Engineer: The target is the mercuric resistance operon regulatory protein: MTGMTIAGLAREGDVGVETIRYYQRRGLLDTPDRPINSGSGGGIRRYGPEDVRRLRFIRSAQGAGFTLEQIGELLALDATDDRARARELASERITVLDAKIEELERVRASLRHLAHECGNGSAGPCPILAAFDHA

The starting antibody Fv, numbered sequentially along each chain, is: VH: EVQLVQSGAEVKKPGSSVKVSCKASGYTFSNSAISWVRQAPGQGLEWMGVIAPGYDYTNYAQKFQGRVTITADESTSTAYMELSSLRSEDTAVYYCARRKLYGPRRLDYWGQGTLVTVSS VL: NFMLTQPHSVSESPGKTVTISCTRSSGSFGKNPAQWYQQRPGSAPTTVIYENNERPSGVPDRFSGSIDSSSNSASLTISGLKTEDEADYYCQSRDSSSGSLVFGGGTKLTVL

Analyst: All structures and binding outcomes here are computed predictions, not measurements.

Engineer: Does heavy-chain Y57S do anything to binding at all?

Analyst: Yes, it strengthens predicted binding, and this mutant becomes the incumbent. In CDR-H2, the tyrosine lies across target E73, A76, L77, T80 and R85, hydrogen-bonding to E73 and R85. Serine keeps only T80, but now hydrogen-bonds to it, while heavy-chain R105 gains a salt bridge to target D81. A short polar side chain may let the loops settle better here.

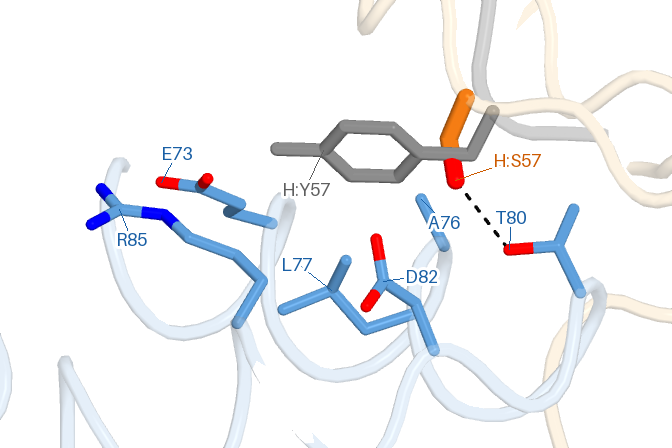
Heavy-chain Y57S, old side chain gray and new orange, with target residues including E73, T80 and R85 in blue. The close-ups each come from a single predicted structure, whose polar contacts are dashed; the text counts only contacts that most of the models share.

Engineer: Is the mutant with heavy-chain A52W and light-chain S96Y predicted to be the better binder?

Analyst: No, it is predicted far worse than the incumbent. Heavy-chain A52 rests against target A76, and the backbone of light-chain S96 hydrogen-bonds to target R83. The mutant has no reliable placement, so its contacts are unknown. Crowding is plausible, but neither swap can be singled out.

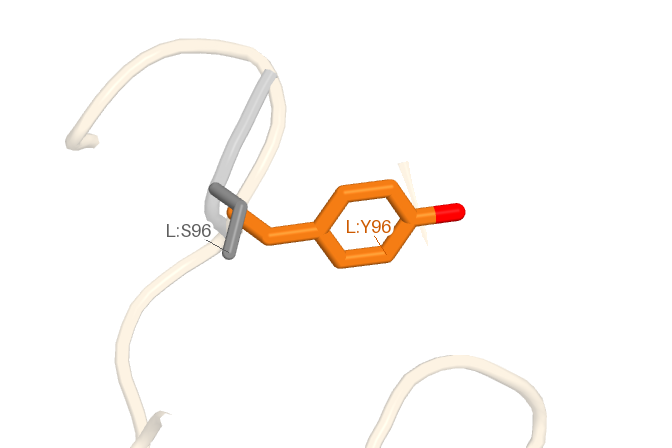
Light-chain S96Y, with the mutant laid onto the incumbent's pose and no target residue near enough to draw.

Engineer: True or false: heavy-chain R99Y with L101G would boost affinity.

Analyst: True, predicted affinity rises, and both CDR-H3 swaps carry forward. Tyrosine meets target A79 as arginine does. Glycine gives up leucine's packing against target L75 and A76, but heavy-chain S57 gains a hydrogen bond to target D82, and light-chain E54 reaches target P49. The loop may be reseating, though either swap could be responsible.

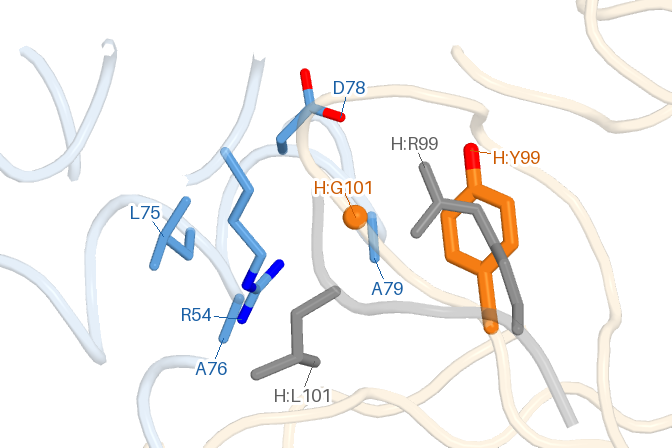
Heavy-chain L101G and R99Y with target R54, L75, A76, D78 and A79.

Engineer: After heavy-chain N31S and Y102F, does the binder attach better?

Analyst: No, it is modelled to attach about as before, so the incumbent stays. In CDR-H1, serine still touches target G27 but lacks asparagine's hydrogen bond to its backbone. In CDR-H3, phenylalanine preserves tyrosine's packing with target R53, F57 and L75 and adds R54 and D78, suggesting the hydroxyl is dispensable.

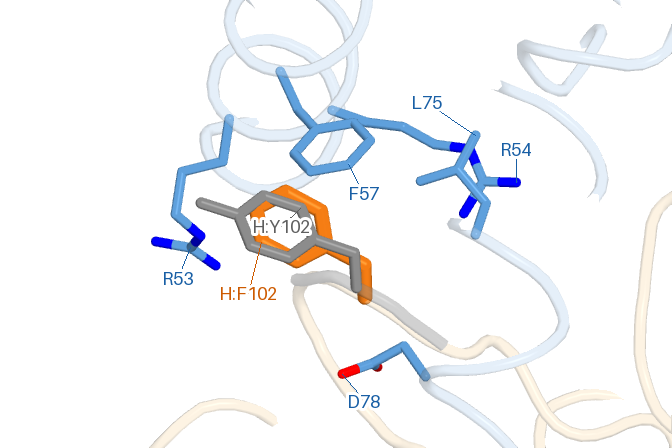
Heavy-chain Y102F with target R53, R54, F57, L75 and D78.

Engineer: What do heavy-chain A33V and I51L do to binding?

Analyst: Nothing notable; predicted binding holds steady, and neither is kept. Valine in CDR-H1 rests on target A79, which alanine only grazes. Position 51 in CDR-H2 hardly reaches target T80 with either side chain. A little extra nonpolar contact apparently adds little.

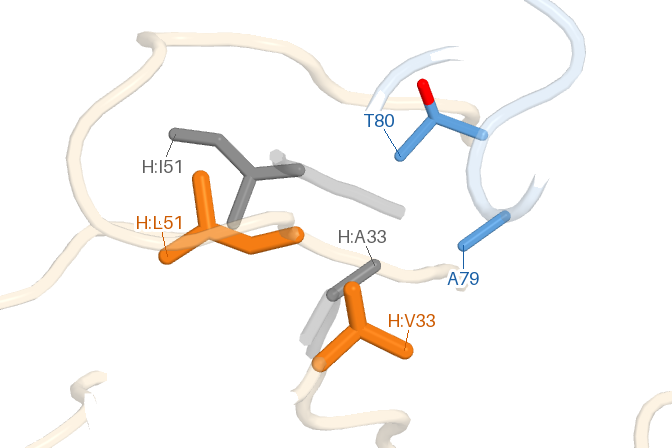
Heavy-chain A33V and I51L with target A79 and T80.

Engineer: What's light-chain S97Y likely to do to binding?

Analyst: Likely nothing, by the prediction, so the incumbent stands. This CDR-L3 serine only brushes target D81, and tyrosine merely skims D81 and R83. The position seems too peripheral for a ring to matter.

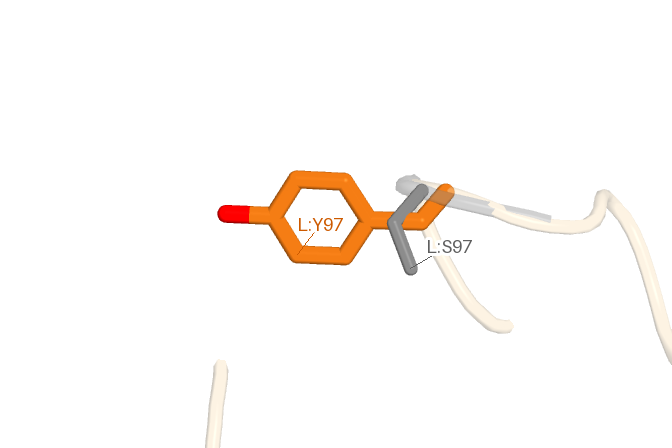
Light-chain S97Y, with no target residue near enough to draw.

Engineer: Do heavy-chain S57R and Y99M affect binding at all?

Analyst: Yes, they weaken predicted binding and are dropped. Arginine trades serine's hydrogen bonds to target T80 and D82 for salt bridges with E73 and D82, but approaches the positively charged target R85. Methionine retains tyrosine's contact with target A79. Repulsion, added length or the missing ring might outweigh the new bridges.

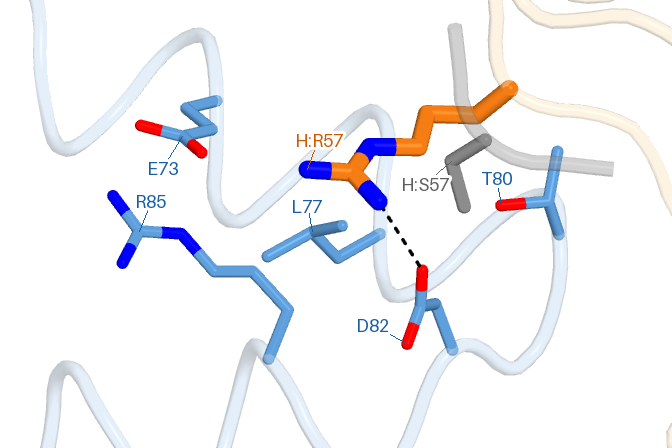
Heavy-chain S57R with target E73, L77, T80, D82 and R85.

Engineer: Is the mutant with heavy-chain V50W and Y102F predicted to bind better?

Analyst: No, far worse in the prediction, and the incumbent stays. Heavy-chain V50 sits against target T80, and Y102 against target R53, F57 and L75, but the mutant yields no trustworthy arrangement to compare. Since Y102F is tolerated alongside N31S, tryptophan's bulk is the likelier cause.

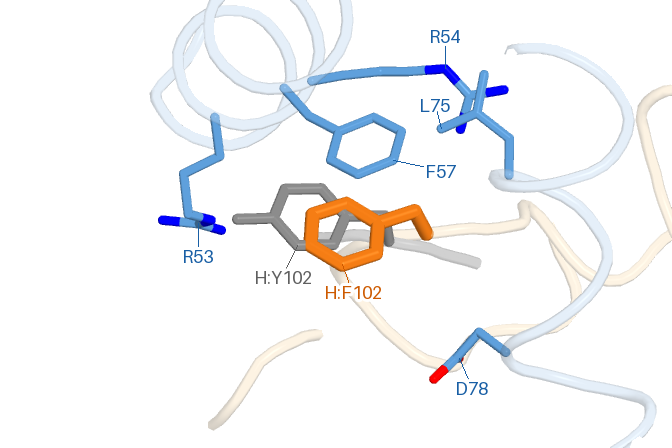
Heavy-chain Y102F with target R53, R54, F57, L75 and D78.

Engineer: True or false: heavy-chain S57K with Y102I would raise affinity.

Analyst: False; computed affinity falls, and neither is kept. Lysine forms a salt bridge with target D82 but loses serine's hydrogen bond to T80, and heavy-chain N59 loses its bond to that threonine's backbone. Isoleucine keeps target F57 and L75, but the R53 packing and backbone hydrogen bond to D78 disappear. Either set of losses could explain the decline.

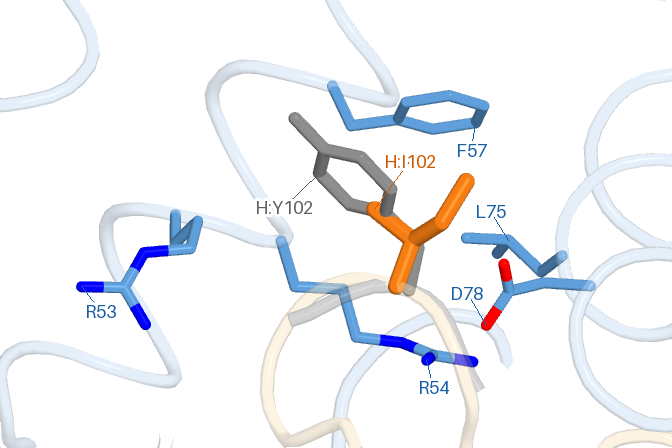
Heavy-chain Y102I with target R53, R54, F57, L75 and D78.

Engineer: With heavy-chain G103A and light-chain G99A, does the binder attach better than before?

Analyst: No, predicted attachment is about the same, so both glycines remain. Each hardly contacts the target, whereas heavy-chain A103 meets target R53 and R54, and light-chain A99 meets target T80. Losses elsewhere, including heavy-chain Y102's packing against target R53, may cancel those gains.

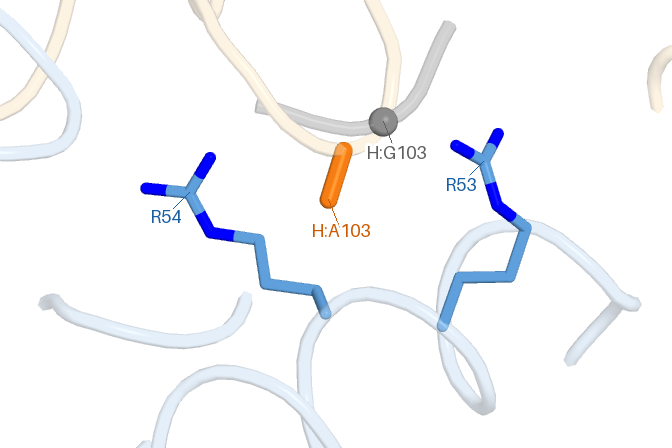
Heavy-chain G103A with target R53 and R54.

Engineer: What do heavy-chain P104S and light-chain Y50N do to binding?

Analyst: They strengthen predicted binding, making this mutant the incumbent. The CDR-H3 proline and the framework tyrosine both lean on target E50. Serine keeps that contact and adds a hydrogen bond, which proline cannot donate, while asparagine largely withdraws. Target R53 switches its salt bridge from light-chain E51 to E54, and heavy-chain K100's backbone bonds to target R54. A polar partner may suit target E50, but the swaps aren't tested separately.

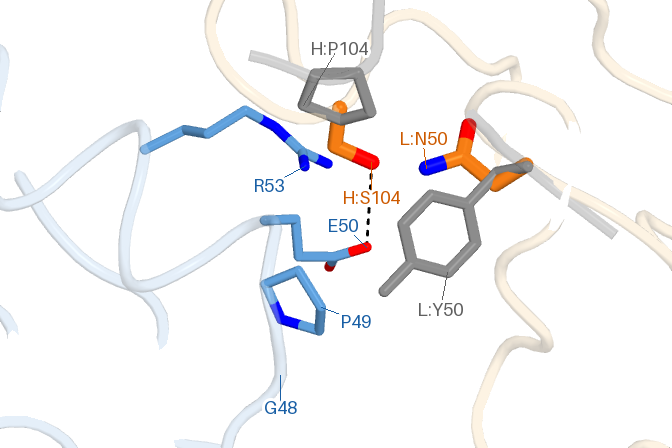
Heavy-chain P104S and light-chain Y50N with target G48, P49, E50 and R53.

Engineer: What are heavy-chain Y99V and K100R likely to do?

Analyst: They are expected to diminish binding, so the incumbent holds. Valine still contacts target A79. Arginine keeps lysine's salt bridge to target D30, but loses the backbone hydrogen bond to target R54 and brings positive charge near it. Heavy-chain Y102 loses its bond to that arginine too. Preserving charge may not preserve fit, although the smaller residue at 99 could also contribute.

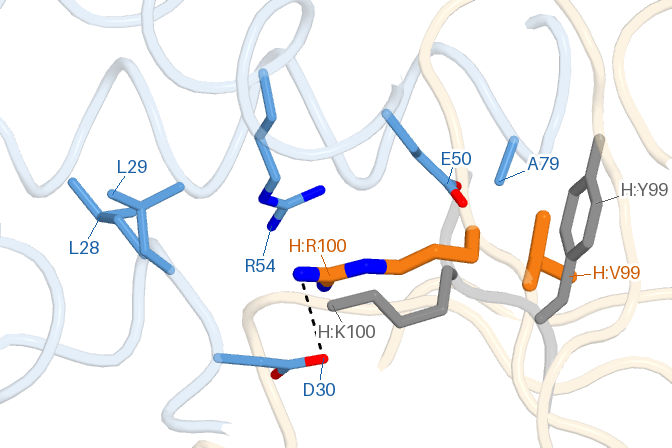
Heavy-chain K100R and Y99V with target residues including D30, R54 and A79.

Engineer: Do heavy-chain K100Q and light-chain R94Y change binding at all?

Analyst: Yes, they greatly weaken predicted binding and are discarded. The lysine forms a salt bridge with target D30, and the CDR-L3 arginine with target D78 and D81. Glutamine and tyrosine make none, scarcely reaching D30 and D81 respectively. Losing charge pairing at two acidic patches probably explains the drop, though each swap's share is unknown.

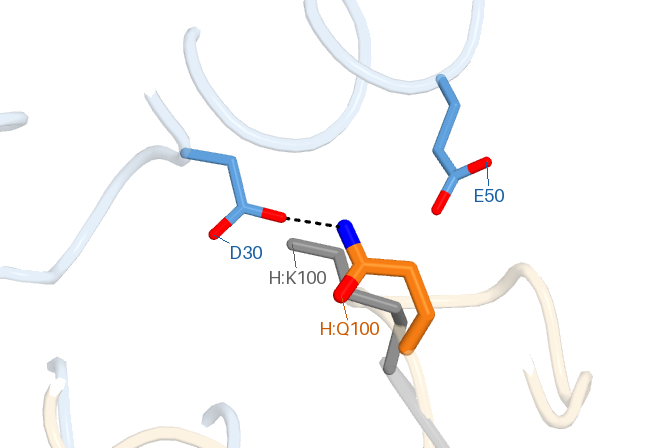
Heavy-chain K100Q with target D30 and E50.

Engineer: On this incumbent, is heavy-chain N31S with Y102F predicted to be better?

Analyst: No, it is predicted comparable, and neither is adopted. Serine again touches target G27 without asparagine's hydrogen bond. Phenylalanine holds target F57 and L75 but loses the R53 and D78 packing and the backbone bond to R54. The contacts don't explain why those losses cost so little.

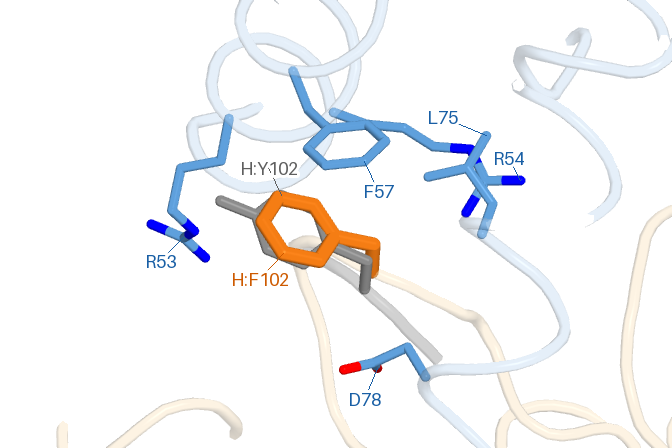
Heavy-chain Y102F with target R53, R54, F57, L75 and D78.

Engineer: Which design ranks best overall?

Analyst: The one carrying heavy-chain Y57S, R99Y, L101G and P104S with light-chain Y50N. It is predicted to bind far better than the start, with moderate confidence in its interface: VH: EVQLVQSGAEVKKPGSSVKVSCKASGYTFSNSAISWVRQAPGQGLEWMGVIAPGYDSTNYAQKFQGRVTITADESTSTAYMELSSLRSEDTAVYYCARYKGYGSRRLDYWGQGTLVTVSS VL: NFMLTQPHSVSESPGKTVTISCTRSSGSFGKNPAQWYQQRPGSAPTTVINENNERPSGVPDRFSGSIDSSSNSASLTISGLKTEDEADYYCQSRDSSSGSLVFGGGTKLTVL

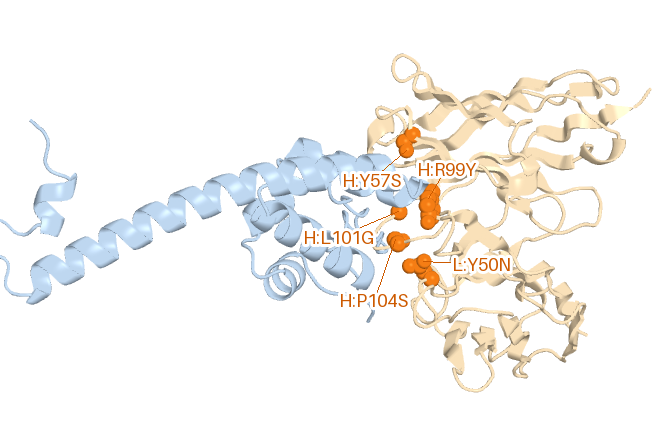
The final complex, target pale blue and binder pale orange, with side chains differing from the start as orange spheres.

Engineer: What does this target want from a binder?

Analyst: The predictions favor positive side chains facing its acids: heavy-chain K100 at target D30, heavy-chain R105 and R106 at target D78 and E50 respectively, and light-chain R94 at target D78 and D81. On the heavy chain, they favor small hydrogen-bonding residues at 57, facing target T80 and D82, and at 104, facing target E50. Either tyrosine or phenylalanine serves at heavy-chain 102, against target F57 and L75. Heavy-chain Y99 with G101 is favored as a pair, as is heavy-chain S104 with light-chain N50.

They argue against tryptophan at heavy-chain 50 or 52, long side chains at 57, and removing the heavy-chain K100 and light-chain R94 charges together. Most of this rests on paired swaps, so preferences at single positions remain inferences.